Biochemist: The target is an NTR domain-containing protein from oysters (Ostreidae), possibly just one domain of it: MDGTCRTLTVFLILALCASTVYPCRCNCNDVCICDCEFPAPTNGCKADFSLRGAVLTEKVVTVKGLLKREYIVDVLQYYKKPKGVRHQVRLITPLHTASCGVPLKLGQIYVLSGKLTGKLFQTDQCQYNRLYSSVPIFQREHLFC

The starting design is a 90-residue minibinder: NFRQIIRIIRRFIQNYLQNGNGDDEEFQDTIRVFWRLLKRFENDDDEDDDDGDDETNRRIIRSIRRLLRQARNSGDGDYIMKKLMRVASQ

Here is the predicted structure of the unmutated complex.
């Protein structure tokens, strides 16, 4: 159910907020944006897991009837370790960036964090995810929990 | 499965050489990934193997392992990675 974004209603938003529903998940030109809660995380310690891992492969999978992107990740270091440690994990993220999916490049090492639903590792753009080489050396101790 | 693993190794080597920072931690992480990928070929019992030449593949793997052992003693990650790329690109 797509609502219409209207630039003409900006002046009256404060006066008519109760009468105007903001149903638009995309802007008026259908540019969708991942909308994360404030503030952005500075590490993965509030997530269920946080790790440094090498991204090996990628494919599209079906998870509970929905298409998702799966990465196979070789875990080099856990910063927050869930029960049942594994050296390779299946990391699931939404298929599209507009749905907060995380695009990872194969053959690179990332800091990855997210939620564990049962035994499924999941992440999105609202979690702490960073190319490891982009983390300044003096900040790398902050990754540990 | 052999071809996929070699393709993964080549991607990591390319990314390391393009970024050229001399970061020893990134080099050591990359070496650990390669050891883990090659651990699959420790088993003598390969049931489903769709590679073209088991003898050639085993020689390539042995050459890569030899270079990975040299990496422990080397202070020049670029040199090791360039040699690894040559072997992985046969």
């Amino acid at each position: 159910m797509d609502g219409t974004c209207r630039t003409l209603t900006v002046f009256l938003i404060l006066a008519l907020c109760a009468s105007t529903v903001y149903p638009c998940r995309c802007n008026c030109n259908d540019v969708c944006i991942c909308d994360c809660e404030f503030p952005a995380p500075t590490n993965g310690c509030k997530a269920d897991f946080s790790l440094r891992g090498a991204v090996l492969t990628e494919k599209v999978v079906t998870v509970k009837g929905l298409l998702k992107r799966e990465y196979i990740v070789d875990v080099l270091q856990y910063y927050k370790k869930p029960k049942g440690v594994r050296h390779q994990v299946r990391l699931i993220t939404p298929l599209h960036t507009a749905s907060c999916g995380v695009p990872l490049k194969l053959g690179q090492i990332y800091v990855l964090s997210g939620k564990l639903t049962g035994k499924l590792f999941q992440t999105d753009q609202c979690q702490y995810n960073r190319l490891y080489s982009s983390v300044p050396i003096f900040q790398r101790e902050h990754l540990f929990c | 499965n052999f071809r996929q693993i070699i393709r993964i190794i080549r991607r990591f080597i390319q990314n390391y050489l393009q970024n050229g920072n001399g970061d020893d931690e990134e080099f050591q992480d990359t070496i650990r990934v390669f050891w883990r990928l090659l651990k699959r070929f420790e088993n003598d019992d390969d049931e489903d193997d769709d590679d073209g030449d088991d003898e050639t593949n085993r020689r390539i793997i042995r050459s890569i392992r030899r270079l990975l052992r040299q990496a422990r003693n080397s202070g020049d990650g670029d040199y090791i990675m360039k040699k690894l790329m040559r072997v992985a690109s046969q």

Where do they meet?

Structural biologist: The structures and outcomes here all come from a prediction model rather than measurement, and real binding may differ. The site centres on target strands carrying the nonpolar Ala54, Leu56, Leu76 and Ile109, along with the charged Arg52 and Asp74. Target Tyr132, Ser133 and Arg140 add a helical region.

On the binder's first helix, Phe12 rests against target Ala54, Leu56, Gly107 and Gln108, while Asn15 hydrogen-bonds to the target backbone. Binder Asp23, in a loop, and Glu25 and Asp29, on the second helix, form salt bridges with the target arginines. Binder Arg36 pairs with target Asp74.

Biochemist: What happens on mutating the binder's phenylalanine 12 to valine?

Structural biologist: That is a large predicted loss. The variant cannot be placed on the target with confidence, perhaps because valine is too short to cover the surface under the ring. The starting design remains our reference, the best so far, on which each new variant is built and against which it is judged.

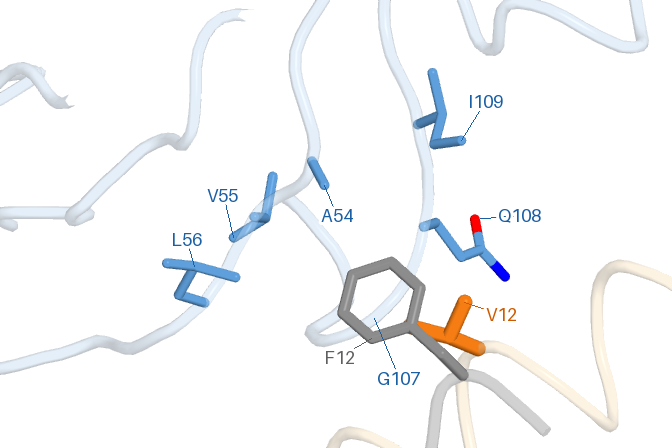
Phenylalanine 12 to valine, with the old side chain gray, the new one orange, and target residues including Ala54, Leu56 and Gly107 blue. Dashes in these pictures mark polar contacts in a single prediction; a bond that most other predictions lack is treated as absent in the text.

Biochemist: What about glycine 20 to asparagine with tyrosine 79 to glycine?

Structural biologist: This variant comes out ahead in the prediction and becomes the reference, carrying both mutations forward. The positions lie in the binder's first and fourth helices, and neither keeps up contact with the target before or after. The contacts therefore don't explain the gain, and I can't assign it to either mutation.

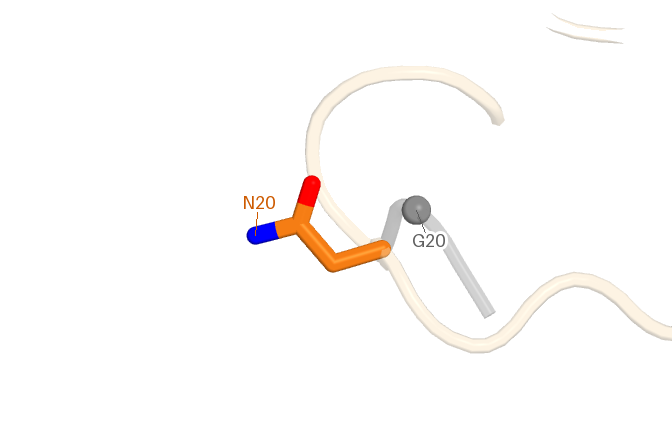
Glycine 20 to asparagine, with no target residue near enough to draw.

Biochemist: And aspartate 23 to tryptophan plus valine 33 to tryptophan?

Structural biologist: Predicted binding is greatly reduced, and no reliable arrangement of the complex emerges. In the reference, binder Asp23 pairs with target Arg140, and binder Val33 sits against target Ala54 and Leu76. Losing the charge, crowding the interface with bulky rings, or both could be responsible.

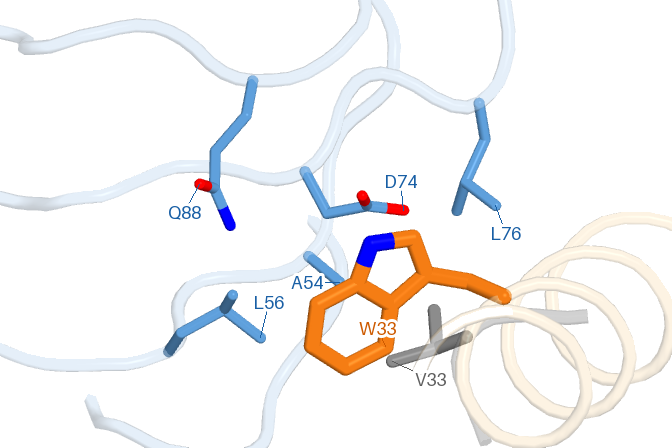
Valine 33 to tryptophan, overlaid on the reference pose near target Ala54, Leu56 and Leu76.

Biochemist: How does arginine 32 to isoleucine fare with aspartate 46 to alanine?

Structural biologist: Predicted binding is essentially unchanged, so neither is kept. Both are on the second helix, where position 46 makes no lasting target contact. Binder Ile32 touches target Leu76 as the arginine does, without putting a positive charge beside target Arg52. Removing that possible repulsion brings no evident benefit in this pair.

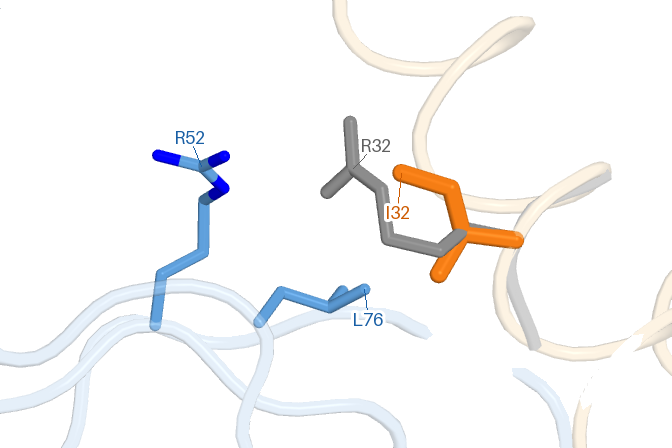
Arginine 32 to isoleucine beside target Arg52 and Leu76.

Biochemist: What comes of arginine 11 to serine with glutamine 14 to arginine?

Structural biologist: The pair is expected to reduce affinity. On the first helix, binder Arg11 lies against target Leu106, whereas the short serine only grazes Leu106 and Gly107. Position 14 has no steady contact either way. Binder Asn15 gains packing against target Gly107, apparently without making up the difference.

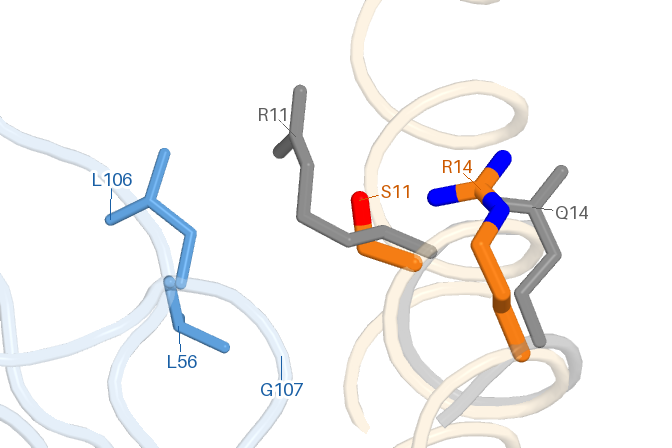
Arginine 11 to serine and glutamine 14 to arginine, with target Leu56, Leu106 and Gly107.

Biochemist: What does glutamate 26 to isoleucine do?

Structural biologist: It gives a predicted gain. The glutamate, on the second helix, hardly reaches target Ile109 and Ser133, while isoleucine settles against target Tyr132 and Ser133. A branched nonpolar side chain plausibly suits the tyrosine ring better than a carboxylate, which prefers water. This variant is now the reference.

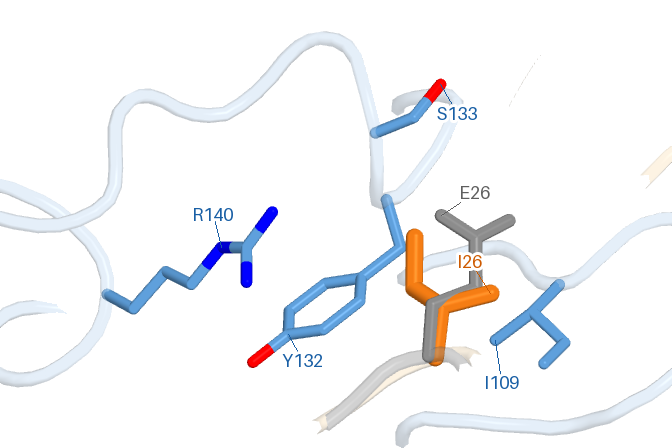
Glutamate 26 to isoleucine among target Ile109, Tyr132, Ser133 and Arg140.

Biochemist: How about arginine 11 to alanine with phenylalanine 12 to leucine?

Structural biologist: That comes out behind in the prediction. Binder Ala11 only brushes target Leu106 and Gly107, where the arginine packs. Binder Leu12 keeps target Gly107 but gives up Ala54, Leu56 and Gln108. Both mutations thin the first helix's contacts, and this variant alone can't separate their effects.

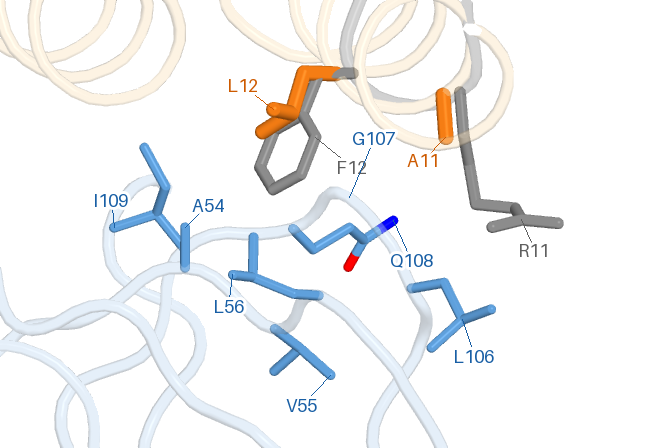
Phenylalanine 12 to leucine and arginine 11 to alanine, facing target Ala54, Leu56, Leu106 and Gly107.

Biochemist: And phenylalanine 12 to leucine with lysine 83 to arginine?

Structural biologist: Again, predicted binding is reduced. Of the ring's partners, leucine retains only target Gly107. Binder position 83, on the fourth helix, has no sustained target contact with either side chain, so suspicion falls on the leucine.

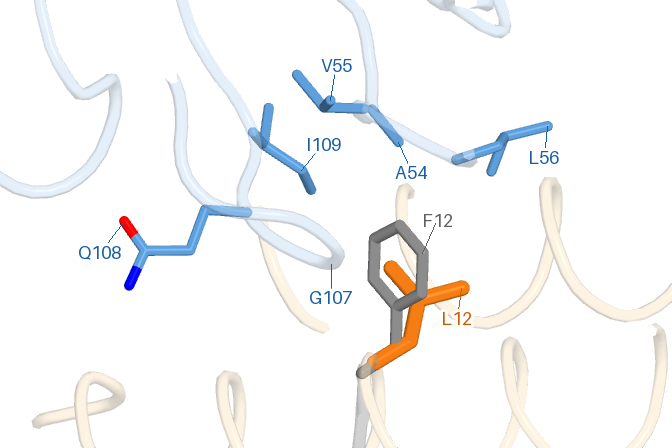
Phenylalanine 12 to leucine near target Ala54, Leu56, Gly107 and Gln108.

Biochemist: What is the effect of leucine 84 to isoleucine?

Structural biologist: The prediction is about level, and the reference stays. This exchanges similar nonpolar side chains on the binder's fourth helix, and neither engages the target consistently.

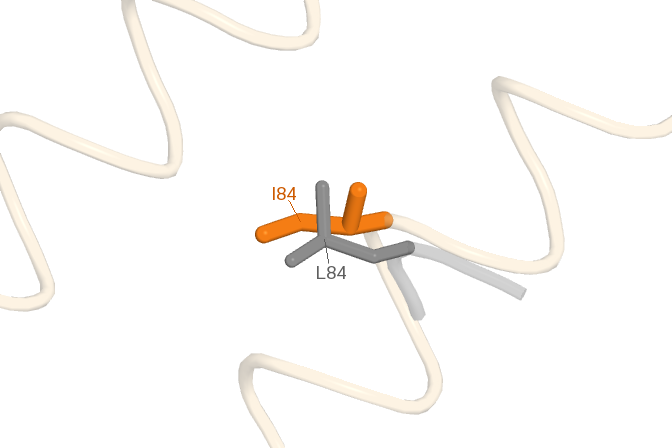
Leucine 84 to isoleucine, with no target residue close enough to show.

Biochemist: What about asparagine 15 to serine together with isoleucine 26 to valine?

Structural biologist: Expected affinity is about the same, so the pair isn't adopted. Binder Ser15 keeps the hydrogen bond to the backbone of target Gly107, but loses the bond to Leu106 and the packing against Gln108. Binder Val26 just skims target Ile109, Tyr132 and Ser133, and binder Glu25 loses its salt bridge to target Arg52. The contacts don't explain why these losses are tolerated.

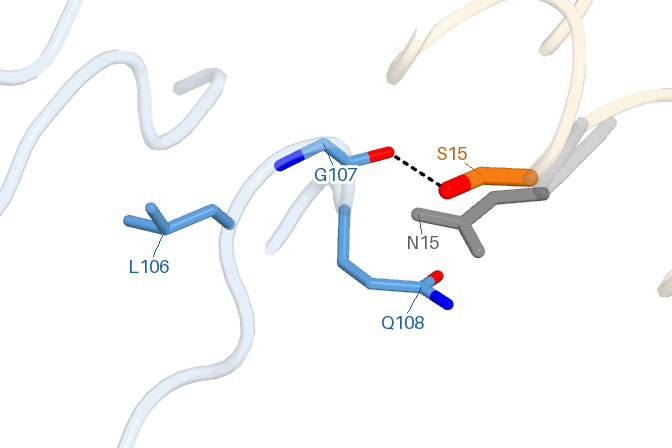
Asparagine 15 to serine beside target Leu106, Gly107 and Gln108.

Biochemist: And phenylalanine 12 to leucine by itself?

Structural biologist: It is a predicted loss even alone. Leucine again holds only target Gly107. Binder Arg11 also loses its packing on that glycine, although binder Arg36 gains a hydrogen bond to target His87. I infer that being nonpolar isn't enough at position 12, and that the broad, flat ring matters for spanning this patch.

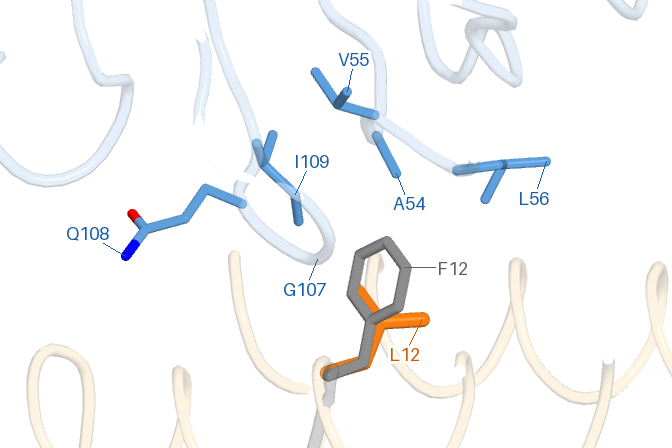
Phenylalanine 12 to leucine, with target Ala54, Leu56 and Gly107 among the surrounding residues.

Biochemist: Where does isoleucine 26 to alanine land?

Structural biologist: Far behind in the prediction. The packing against target Tyr132 and Ser133 disappears, and a new hydrogen bond from binder Arg40 to target Gln88 doesn't compensate. Since valine is tolerated alongside Ser15, some branched nonpolar bulk may be what counts. Valine and glutamate make little contact either, though, so contacts don't fully explain the size of the drop.

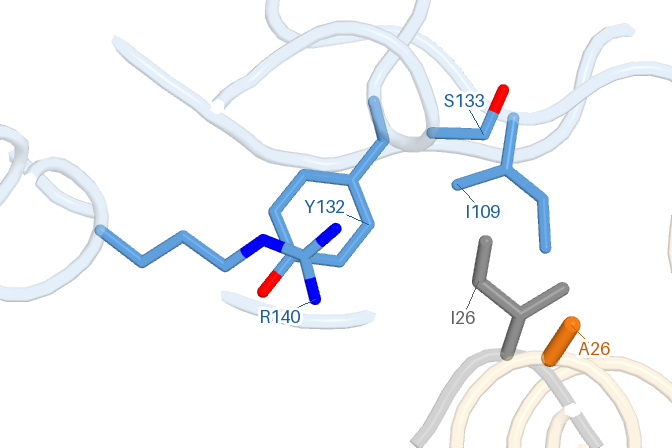
Isoleucine 26 to alanine opposite target Ile109, Tyr132 and Ser133.

Biochemist: What happens with leucine 37 to tyrosine?

Structural biologist: It is expected to reduce affinity sharply. On the second helix, the leucine scarcely meets target Leu56, while tyrosine packs against it, so the contacts don't account for the loss. The larger, more polar side chain may be hard to accommodate. Added contact need not mean a better fit.

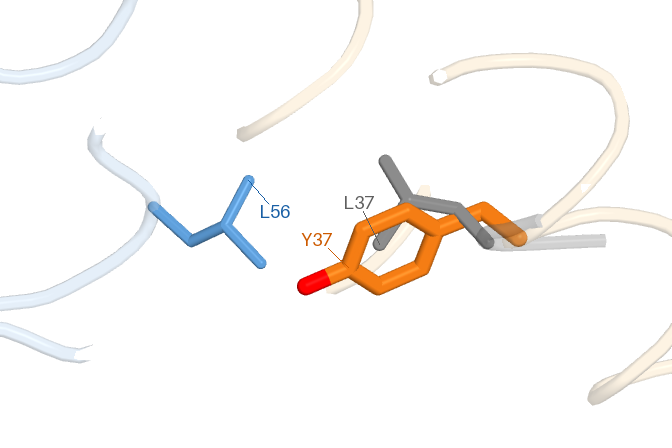
Leucine 37 to tyrosine next to target Leu56.

Biochemist: How about phenylalanine 12 to isoleucine with aspartate 29 to leucine?

Structural biologist: Together they bring a large predicted loss. Binder Ile12 packs only against target Gly107. Binder Leu29 touches target Arg52, Leu76 and Tyr132, but lacks the aspartate's salt bridge to Arg52 and its contact with Ile109.

Elsewhere, binder Glu25 loses its own bridge to target Arg52, and target Gly107 loses packing from binder Arg11 and a hydrogen bond from binder Asn15. Binder Val33 and Leu37 gain packing on target Ala54 and Leu56, respectively. The missing ring and the missing charge could both contribute.

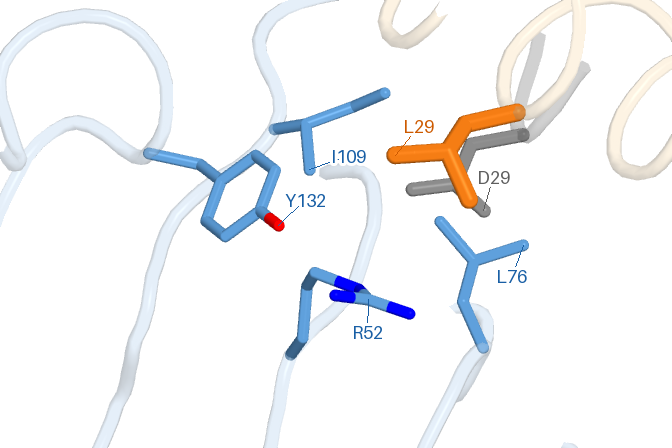
Aspartate 29 to leucine among target Arg52, Leu76, Ile109 and Tyr132.

Biochemist: And phenylalanine 12 to arginine with aspartate 23 to glutamate?

Structural biologist: Predicted binding falls steeply, and the binder's placement becomes uncertain. Arginine would bring a charge to the ring's largely nonpolar patch, which seems unfavorable. Glutamate keeps the charge that pairs with target Arg140, but its extra length could also play a part.

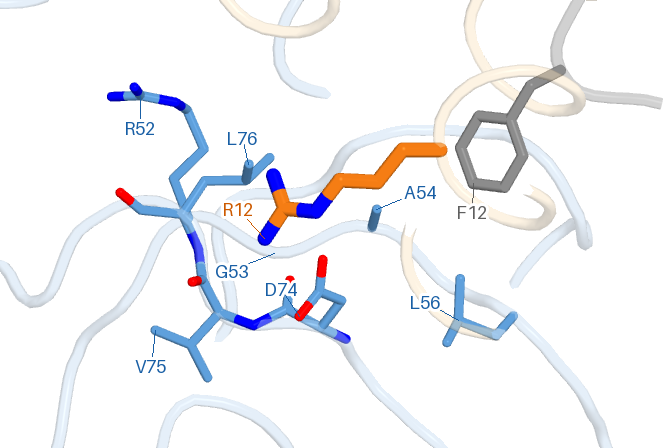
Phenylalanine 12 to arginine, superimposed on the reference pose near target Ala54, Leu56, Asp74 and Leu76.

Biochemist: What does threonine 30 to valine do?

Structural biologist: There is no clear predicted change, and the reference stands. Swapping a hydroxyl for a methyl leaves this second-helix position at the fringe of target Ile109. Binder Arg40 picks up a hydrogen bond to target Gln88, with no apparent advantage.

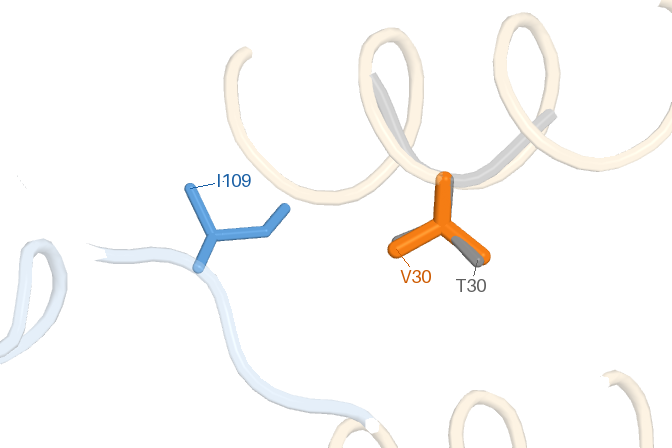
Threonine 30 to valine near target Ile109.

Biochemist: What about arginine 11 to alanine on its own?

Structural biologist: Predicted binding is roughly unchanged, so Arg11 stays. Alanine makes only glancing contact with target Leu106 and Gly107, and binder Asn15 trades its hydrogen bond to target Leu106 for one to Gln108. The arginine's packing thus looks dispensable. The earlier loss with binder Ser11 and Arg14 may instead reflect serine specifically, the added arginine, or their combination.

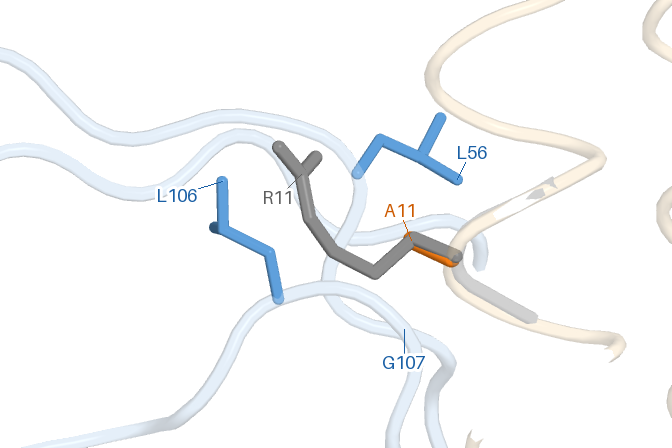
Arginine 11 to alanine alongside target Leu56, Leu106 and Gly107.

Biochemist: How does phenylalanine 12 to histidine fare with valine 33 to histidine?

Structural biologist: It comes out far behind in the prediction, with no dependable docking arrangement. In the reference, binder Phe12 covers the patch around target Leu56, and binder Val33 meets target Leu76. Polar histidine rings may suit those greasy surfaces poorly, though neither mutation is isolated here.

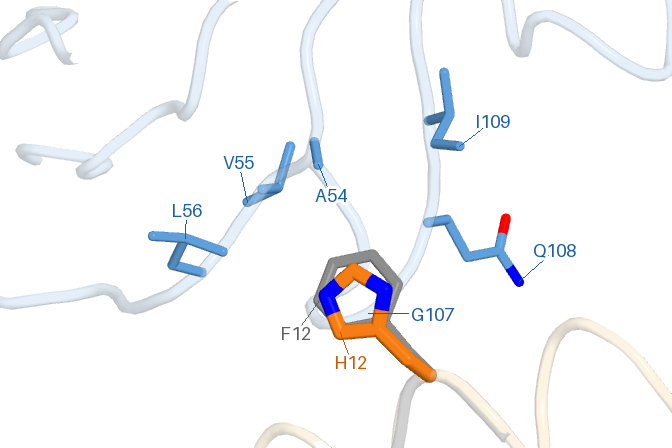
Phenylalanine 12 to histidine, laid over the reference pose near target Ala54, Leu56 and Gly107.

Biochemist: And phenylalanine 12 to valine in the current reference?

Structural biologist: The mutation is expected to reduce affinity, though less severely than in the starting design. This time the binder can be placed, with Val12 against target Gly107 alone and binder Arg11 no longer packing there. As with leucine, the side chain seems unable to span the ring's patch.

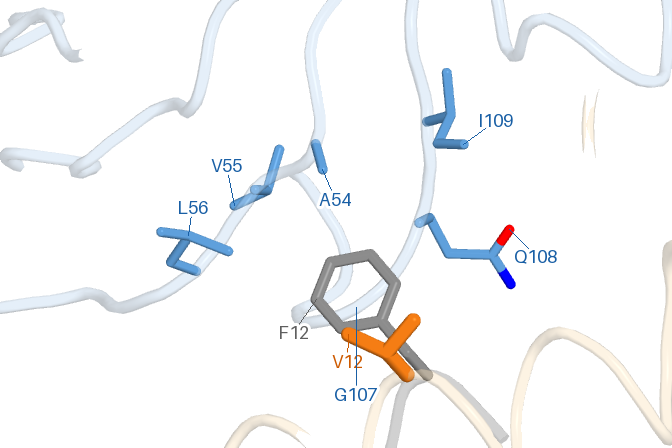
Phenylalanine 12 to valine facing target Ala54, Leu56, Gly107 and Gln108.

Biochemist: Which design is best overall?

Structural biologist: The one combining glycine 20 to asparagine, tyrosine 79 to glycine and glutamate 26 to isoleucine, which comes out far ahead of the start in the prediction and has a confidently modelled interface. Its sequence is: NFRQIIRIIRRFIQNYLQNNNGDDEIFQDTIRVFWRLLKRFENDDDEDDDDGDDETNRRIIRSIRRLLRQARNSGDGDGIMKKLMRVASQ

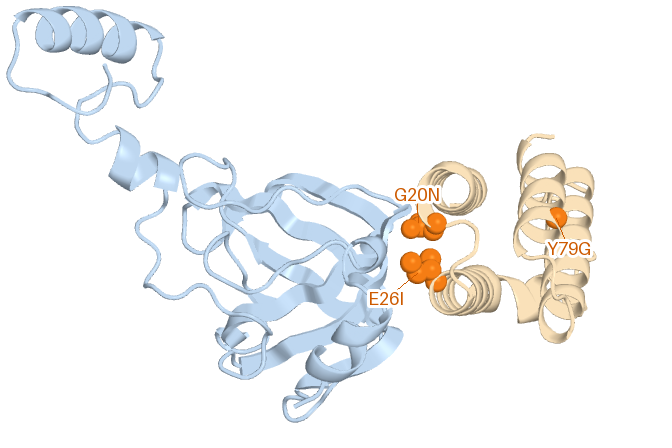
The whole final complex, with the target pale blue, the binder pale orange, and side chains that differ from the start as orange spheres.

Biochemist: So what does this target want from a binder?

Structural biologist: The predictions most clearly favor phenylalanine at binder position 12, spanning target Ala54, Leu56, Gly107 and Gln108, and a branched nonpolar residue such as isoleucine at position 26, against target Tyr132 and Ser133.

Around these, the favored design has acidic side chains at 23, 25 and 29 facing target Arg52 and Arg140, a compact nonpolar one at 33 on target Leu76, a hydrogen-bonding one at 15 for the target backbone, and arginine at 36 for target Asp74. Those preferences are less certain, because no single mutation isolates them. The design also keeps Asn20 and Gly79, whose joint benefit is unexplained, while binder positions 11, 30, 32 and 84 tolerate some change.

The predictions argue against aliphatic replacements at 12, alanine at 26 and tyrosine at 37. Paired mutations also suggest avoiding polar or charged residues at 12, bulky rings at 33, and removal of the negative charge at 23 or 29.